Side-chain substitutions in a nanobody against a bacterial zinc-binding protein

The starting design was a nanobody modelled with all three complementarity-determining regions (CDRs) against a bacterial zinc-binding protein. All structures and outcomes described here were computed, and none was verified experimentally.

Target sequence: MANTTPLVYSCSGCSDIAQITNHVAIALDRTGDAEMSCITGVGGNVPGLVKVAKSGRPLIVLDGCPMACCKSCLQERDLEPDVYVRFDELGFKKNKGKDFIPEEADRAVEIVKDIIAKSNLDVS

Starting nanobody: QVQLQESGGGLVQAGGSLRLSCAASGTSIKYAYLGWYRQAPGKEREFVATINSRGRTNYADSVKGRFTISRDNAKNTVYLQMNSLKPEDTAVYYCAVISVLRRRPAYWGQGTQVTVSS

Predicted structure:
Amino acid sequence: MANTTPLVYSCSGCSDIAQITNHVAIALDRTGDAEMSCITGVGGNVPGLVKVAKSGRPLIVLDGCPMACCKSCLQERDLEPDVYVRFDELGFKKNKGKDFIPEEADRAVEIVKDIIAKSNLDVS
Amino acid sequence: QVQLQESGGGLVQAGGSLRLSCAASGTSIKYAYLGWYRQAPGKEREFVATINSRGRTNYADSVKGRFTISRDNAKNTVYLQMNSLKPEDTAVYYCAVISVLRRRPAYWGQGTQVTVSS
């Protein structure tokens, strides 16, 4: 039986906005809404992690900024996001060297879940 | 992987009350939708109650007014208060984390037996 659980990949950057993308990916995994996987393995061409990325499962990709590092890693493996979220476009501000606050993290989780719900991911 | 452990089941006389607890470990339940399900012998597992991440609840018609689901995020625990118990409530009760996006339970507890005698 094919696994249809969406995969989620988050930005690995050092800024608070990048860390919020990671927080959201973890939340989606822990609520059972997606399975979090390793973007660095995709970027580094690690065979097992690339194989998971190419499994045909829906791809949820969370980037913090216009550099779009998470998406770019997948595109290097000929993959495109099924759901793509750039947090800078959602009103989150990049503050390098600072931690995000819980209220920002909570808001981000709600916003991303809403985006995914409206995206019509095929979970037939 | 989140782990769920139910407790508080047992034998109770009809008309009595019982409080079930479900302790989660491995992750916070802060963002989770949680539910209780039950399975009587020879029957399929059925929905009992849900509570969303903001505390909004929903109940099966058969338990409305008698059962109350609640959550305590600080203790990482969800509860089911069962009042006015009936023999028909006899079942194994399961706690679950519910995937809202996939519209189904994602993680299950091991279950706790509730037996209501007449």
């Amino acid at each position: 039986m094919a696994n249809t659980t969406p995969l989620v990949y988050s930005c690995s950057g050092c800024s608070d906005i990048a860390q919020i993308t990671n927080h959201v990916a973890i939340a989606l995994d822990r609520t059972g809404d997606a399975e979090m996987s390793c973007i660095t393995g995709v970027g580094g061409n690690v065979p097992g992690l690339v194989k998971v990325a190419k499994s045909g499962r829906p791809l949820i990709v969370l980037d913090g900024c216009p550099m779009a590092c998470c998406k770019s890693c997948l595109q290097e493996r000929d993959l495109e996001p099924d759901v793509y979220v750039r947090f800078d476009e959602l009103g989150f501000k990049k503050n390098k060297g600072k931690d995000f606050i819980p209220e920002e993290a909570d808001r981000a989780v709600e916003i991303v879940k809403d985006i995914i719900a409206k995206s019509n991911l095929d979970v037939s | 992987q989140v782990q769920l452990q139910e407790s508080g089941g047992g034998l109770v006389q009809a008309g009595g009350s019982l409080r079930l607890s479900c302790a989660a470990s491995g992750t916070s339940i802060k963002y989770a939708y949680l539910g209780w399900y039950r399975q009587a012998p020879g029957k399929e597992r059925e929905f009992v109650a849900t509570i969303n991440s903001r505390g909004r609840t929903n109940y099966a018609d058969s338990v409305k007014g008698r059962f109350t689901i609640s959550r305590d995020n600080a203790k990482n625990t969800v509860y089911l208060q069962m009042n006015s118990l009936k023999p028909e409530d006899t079942a194994v009760y399961y706690c679950a984390v519910i995937s809202v996006l996939r519209r189904r339970p994602a993680y299950w507890g091991q279950g706790t037996q509730v037996t209501v005698s007449s």

Numbering is sequential along each chain and follows no antibody scheme. In CDR1, Lys30 formed a salt bridge with target Asp106, while Tyr31 hydrogen-bonded to target His23 and Asp106 and rested against Ala27 and Val109. Arg54 in CDR2 paired with target Glu110. In CDR3, Ser99 and the backbone of Val100 and Leu101 hydrogen-bonded to target Asp33, and Leu101 also lay against target Ile116 and Ala117. This nanobody was the first working design, the running best from which each variant was made and against which it was judged.

1. Asparagine in place of Ser99, with valine in place of Leu101, was predicted to be very harmful. Ser99 had hydrogen-bonded to the target's Gly32 backbone and Asp33, and Leu101 had covered a nonpolar patch. The variant could not be placed reliably, so its new contacts were unknown.

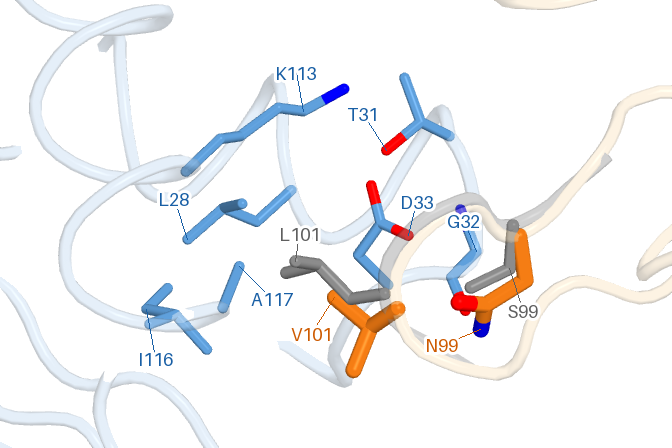
Valine in place of Leu101 and asparagine in place of Ser99, overlaid on the earlier pose near target Asp33 and Ile116, with old side chains gray, new ones orange and target residues blue. Throughout, dashed lines are the polar contacts of just the one model drawn; a bond that most other predictions lack is treated as absent in the text.

2. Asparagine in place of Ser99, now with isoleucine in place of Val100, was expected to reduce affinity sharply. Both original residues had engaged target Asp33, and no dependable pose emerged. Asn99 was shared with the previous variant but was not tested alone in this background.

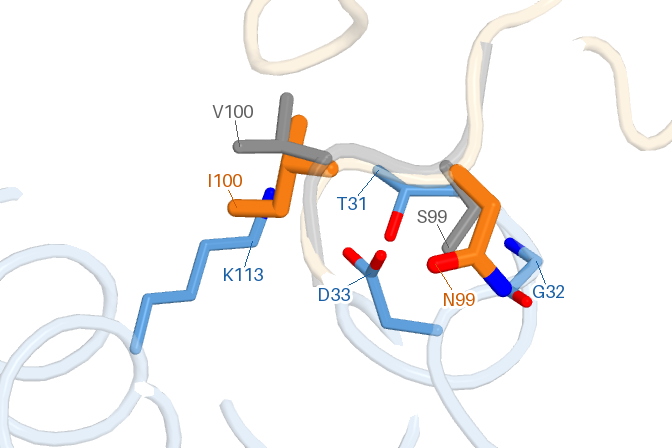
Isoleucine in place of Val100 and asparagine in place of Ser99, overlaid on the earlier pose near target Gly32 and Asp33.

3. Isoleucine in place of Arg56 in CDR2 was predicted to be very harmful. Arg56 had made no lasting contact with the target and the variant's placement was uncertain, so the contacts offered no explanation.

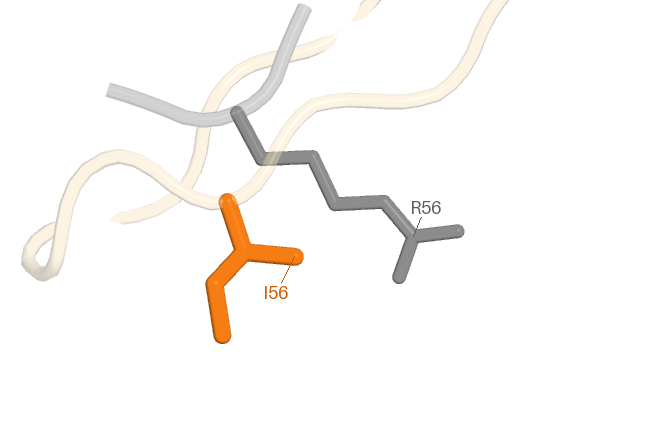
Isoleucine in place of Arg56, with no target residue near enough to draw.

4. Aspartate in place of Tyr33, isoleucine in place of Val100 and valine in place of Leu101 were together expected to enhance affinity. Whereas Tyr33 had lacked a steady partner, binder Asp33 formed a salt bridge with target Lys113. Ile100 kept the backbone bond to target Asp33 and added packing there and on Lys113 and Ile116, while Val101 moved onto target Pro6, Leu121 and Asp122. As the pose shifted, binder Ser53 reached target Lys113 and Arg54 reached target Asp114, although Ser99 and Tyr107 lost bonds to the target backbone. Charge pairing and nonpolar packing may both have contributed. This became the working design.

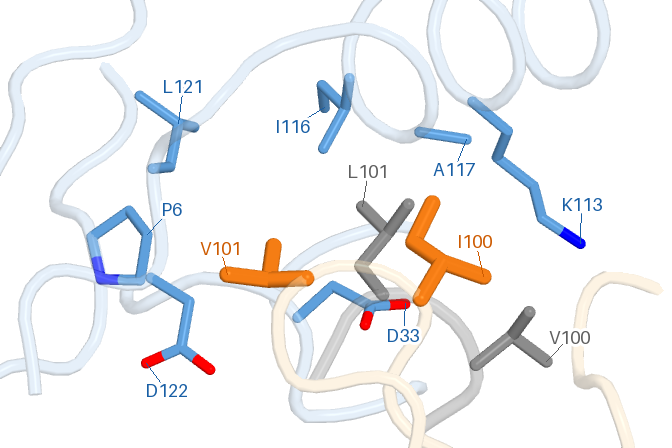
Valine in place of Leu101 and isoleucine in place of Val100, near target Pro6, Asp33, Ile116 and Leu121.

5. A large loss of affinity was predicted for aspartate in place of Lys30, valine in place of Ser99 and phenylalanine in place of Ile100. No trustworthy pose was obtained. Asp30 would plausibly repel target Asp106, and valine lacked the hydroxyl that had bonded to target Asp33.

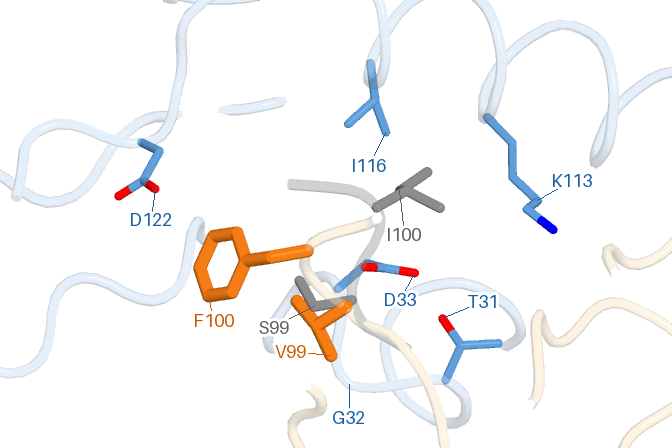
Phenylalanine in place of Ile100 and valine in place of Ser99, overlaid on the earlier pose near target Asp33 and Ile116.

6. Phenylalanine in place of Tyr31, with tyrosine in place of Ile100, was predicted to be very harmful. Phe31 preserved the ring packing but, without a hydroxyl, lost the hydrogen bonds to target His23 and Asp106. Tyr100 left target Ile116 and bonded to Asp114, and binder Asp33 lost its salt bridge. Either substitution could have been responsible.

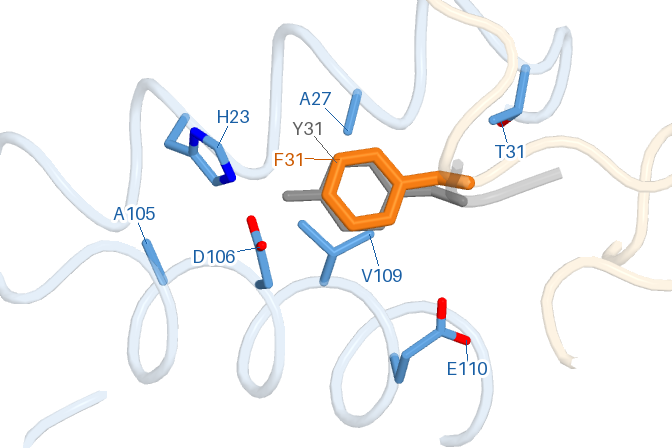
Phenylalanine in place of Tyr31, near target His23, Ala27 and Asp106.

7. Glutamine in place of Ser53 and leucine in place of Arg104 were expected to reduce affinity. Serine had hydrogen-bonded to target Glu110 and Lys113, which the longer glutamine only grazed. Leu104 gave up a marginal contact with target Ser124. The binder's Asp33 salt bridge and some Ile100 packing also disappeared, suggesting a disturbance around target Lys113.

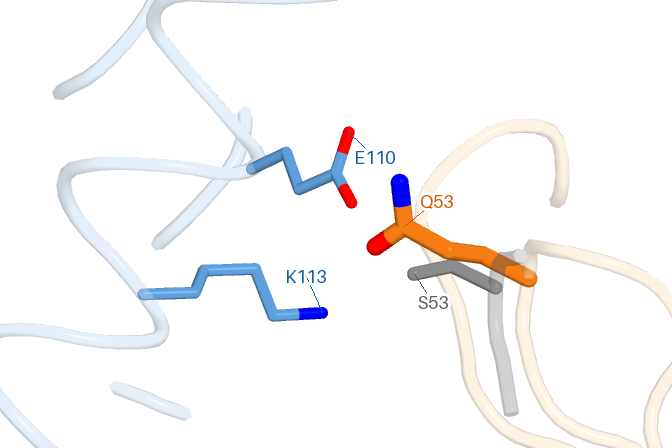
Glutamine in place of Ser53, near target Glu110 and Lys113.

8. Asparagine in place of Tyr31, leucine in place of Arg104 and lysine in place of Tyr107 were predicted to be strongly harmful. Asn31 bonded to target Glu110 and the Asp106 backbone but no longer reached His23 or Ala27. Lys107 merely brushed target Gly32, where tyrosine had packed, and Leu104 had no steady partner. The new polar contacts apparently could not replace those of the aromatic residues.

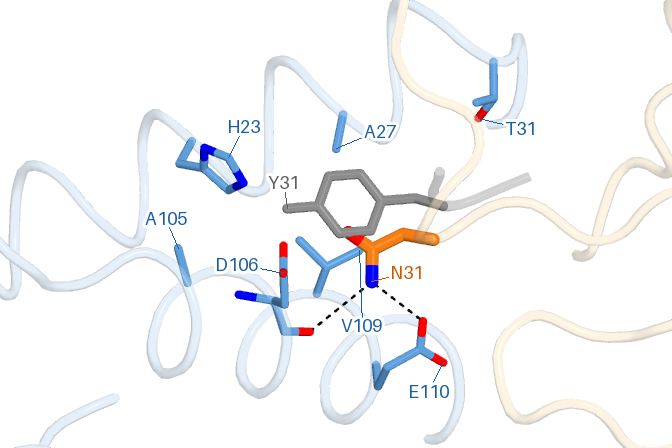
Asparagine in place of Tyr31, near target His23, Asp106 and Glu110.

9. Lower affinity was expected with tyrosine in place of Arg54 and phenylalanine in place of Ile100. Tyr54 exchanged salt bridges to target Glu110 and Asp114 for a hydrogen bond to Glu110, which binder Ser53 released. Phe100 retained isoleucine's contacts and added target Leu28, so wider packing did not guarantee a better design.

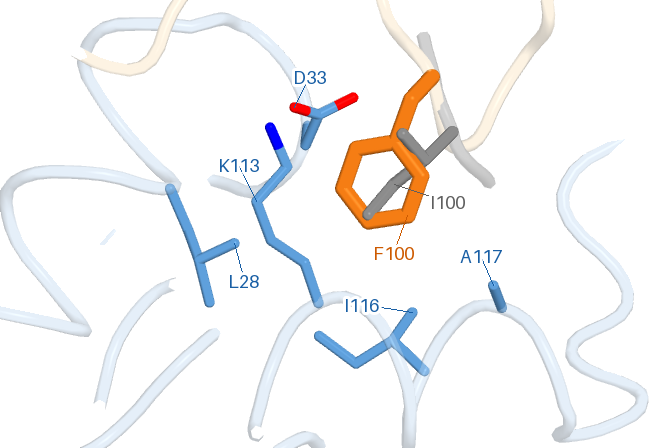
Phenylalanine in place of Ile100, near target Leu28, Lys113 and Ile116.

10. Alanine in place of Ser53, with tryptophan in place of Tyr107, was predicted to be harmful. Trp107 lay against target Gly32 as tyrosine had, but Ala53 could not hydrogen-bond to target Glu110 or Lys113. The missing hydroxyl was a plausible cause, although binder Arg102 also lost its bond to target Thr4.

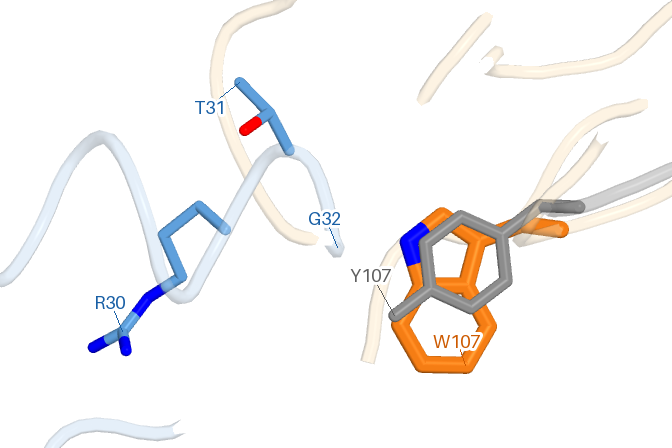
Tryptophan in place of Tyr107, near target Arg30, Thr31 and Gly32.

11. Aspartate in place of Lys30, with phenylalanine in place of both Tyr31 and Tyr107, was expected to reduce affinity greatly. Both rings stayed packed, but Asp30 lost the salt bridge to target Asp106, and Phe31 the hydrogen bonds to target His23 and Asp106. Shape alone seemed insufficient at this polar patch.

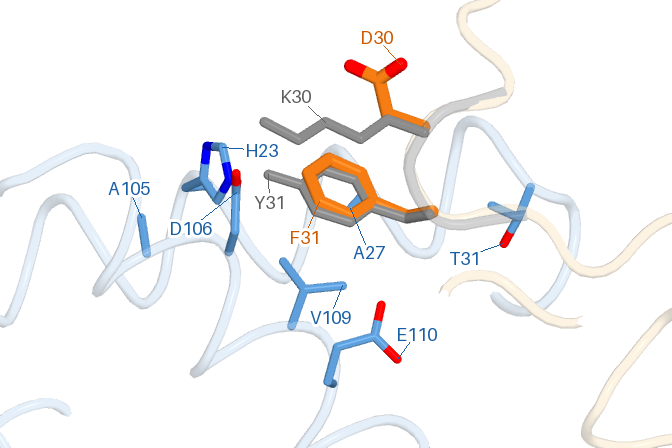
Phenylalanine in place of Tyr31 and aspartate in place of Lys30, near target His23 and Asp106.

12. Histidine in place of Tyr31 and leucine in place of Tyr107 were predicted to be harmful. The smaller His31 ring bonded to target Asp106 and Glu110 but missed His23 and Ala27, apparently mimicking tyrosine only in part. Leu107 lost touch with target Gly32, and binder Ser99 and Val101 with target Asp33.

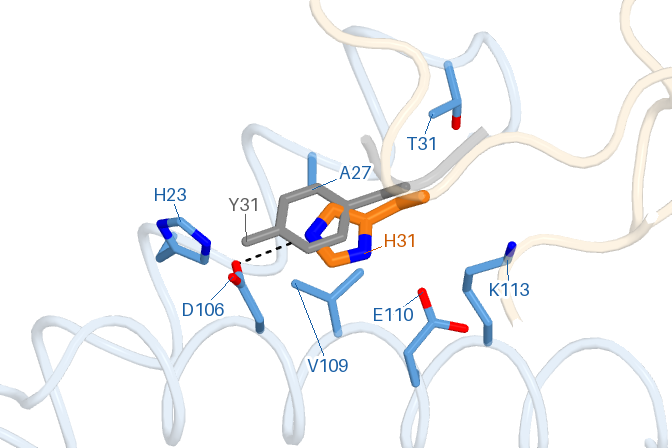
Histidine in place of Tyr31, near target His23, Asp106 and Glu110.

13. Phenylalanine in place of Arg54 was predicted to be harmless, with no clear gain, and was not retained. The ring preserved packing on target Glu110 while forfeiting the salt bridges to Glu110 and Asp114. Those charge pairs may therefore have contributed little overall.

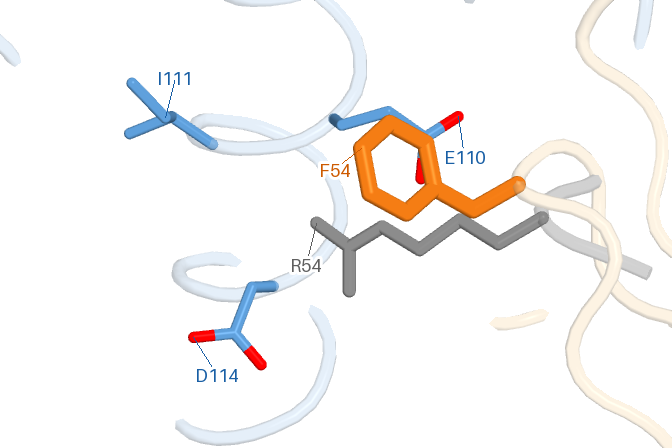
Phenylalanine in place of Arg54, near target Glu110 and Asp114.

14. Asparagine in place of Ser99, on its own, was predicted to be helpful and entered the working design. The hydrogen bond moved from target Asp33 to the Gly32 backbone, while binder Thr27 and Val101 lost packing on target Arg30 and Asp33, respectively. The contrast with variants 1 and 2 suggested that the amide's value depended on its surroundings, perhaps on the pose adopted in variant 4.

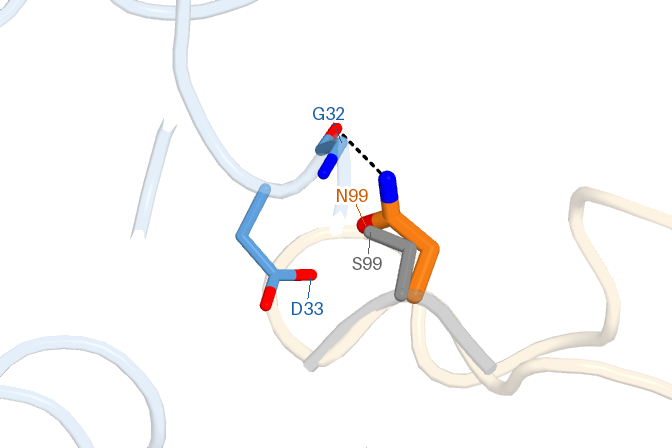
Asparagine in place of Ser99, near target Gly32 and Asp33.

15. Serine in place of Ala32, with lysine in place of Arg103, was expected to enhance affinity, and both were carried forward. Ser32, like alanine, only skimmed target Thr31 and Lys113, and Lys103 kept arginine's bond to the backbone of target Ala117. These unchanged contacts did not account for the gain.

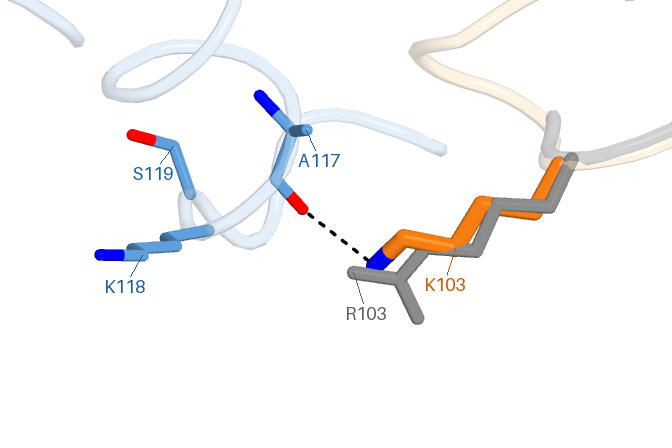
Lysine in place of Arg103, near target Ala117, Lys118 and Ser119.

16. Glutamate in place of Tyr31 and tyrosine in place of Ile100 were predicted to be very harmful. The complex could not be modelled with confidence. Glutamate removed a well-packed ring and would have brought negative charge near target Asp106, while tyrosine may have fitted poorly where isoleucine had met target Ile116.

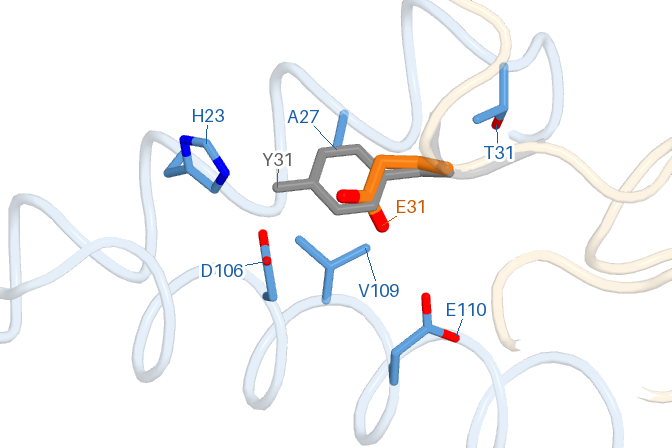
Glutamate in place of Tyr31, overlaid on the earlier pose near target His23, Asp106 and Glu110.

17. Affinity was expected to fall steeply with glycine in place of binder Asp33, tyrosine in place of Arg54 and asparagine in place of Arg102. The original residues had engaged target Lys113, Glu110, Asp114, Thr4 and Asp122. With every CDR altered and no reliable pose, the loss could not be assigned to one substitution.

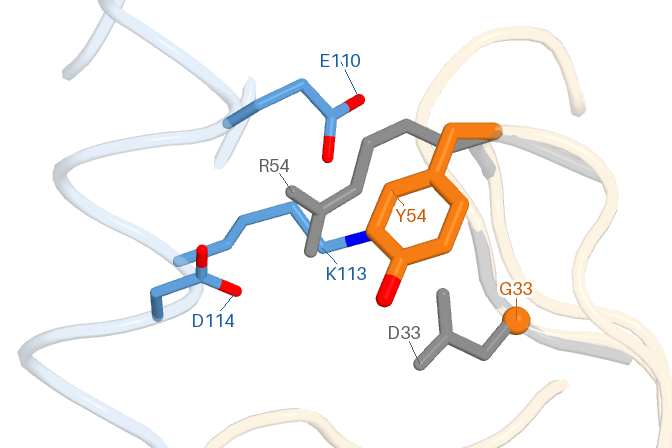
Tyrosine in place of Arg54 and glycine in place of binder Asp33, overlaid on the earlier pose near target Glu110, Lys113 and Asp114.

18. Aspartate in place of Ser32 was predicted to be severely harmful. Serine had made only glancing contacts, yet the variant had no convincing pose. Despite the nearby target Lys113, a larger, charged residue may have been hard to accommodate beside the binder's own Asp33.

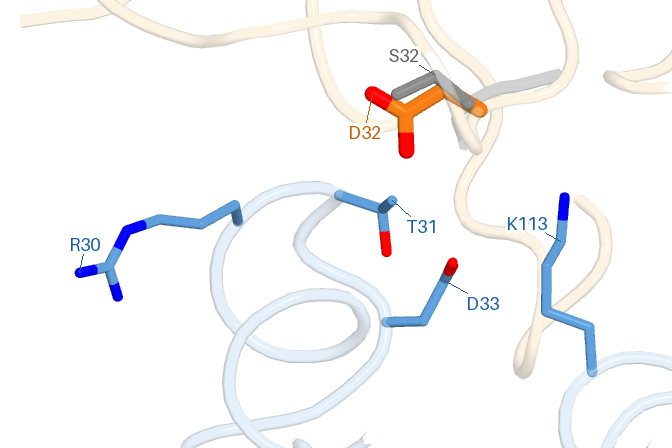
Aspartate in place of Ser32, overlaid on the earlier pose near target Thr31, Asp33 and Lys113.

The best design was variant 15, predicted to be far better than the start. It carried the new residues Ser32, Asp33, Asn99, Ile100, Val101 and Lys103.

Final nanobody: QVQLQESGGGLVQAGGSLRLSCAASGTSIKYSDLGWYRQAPGKEREFVATINSRGRTNYADSVKGRFTISRDNAKNTVYLQMNSLKPEDTAVYYCAVINIVRKRPAYWGQGTQVTVSS

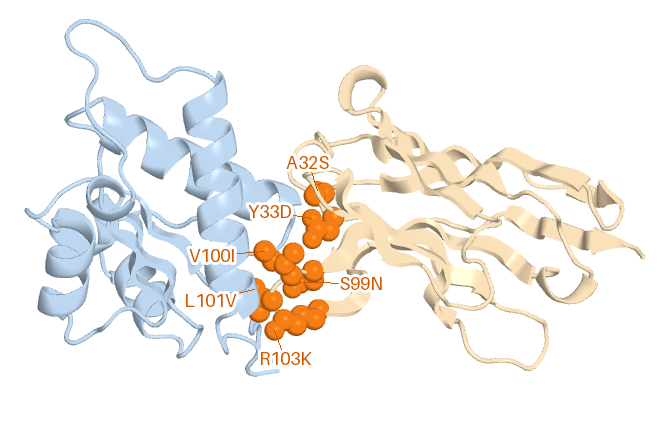
The final complex, with the target pale blue, the binder pale orange and side chains differing from the start as orange spheres.

Overall, the predictions favored a CDR1 matched to the charges on the target's helices, with Lys30 facing target Asp106 and binder Asp33 facing target Lys113. Position 31 was best served by tyrosine, whose ring covered target Ala27 and Val109 while its hydroxyl reached His23 and Asp106. In CDR2, they favored a small hydrogen-bonding residue at 53, and at 54 either arginine or phenylalanine lying against target Glu110. In CDR3, they favored Asn99 bonded to the target backbone, branched aliphatic residues at 100 and 101 against target Ile116 and Leu121, and Arg102 and Lys103 bonded to target Thr4 and Ala117.

The predictions argued against acidic residues at binder positions 30 to 32, any tested replacement of Tyr31, Ser53 or Tyr107, aromatic residues at 100 and, in the starting background, isoleucine at 56. Most of these preferences came from combined substitutions and were therefore inferences about the individual positions.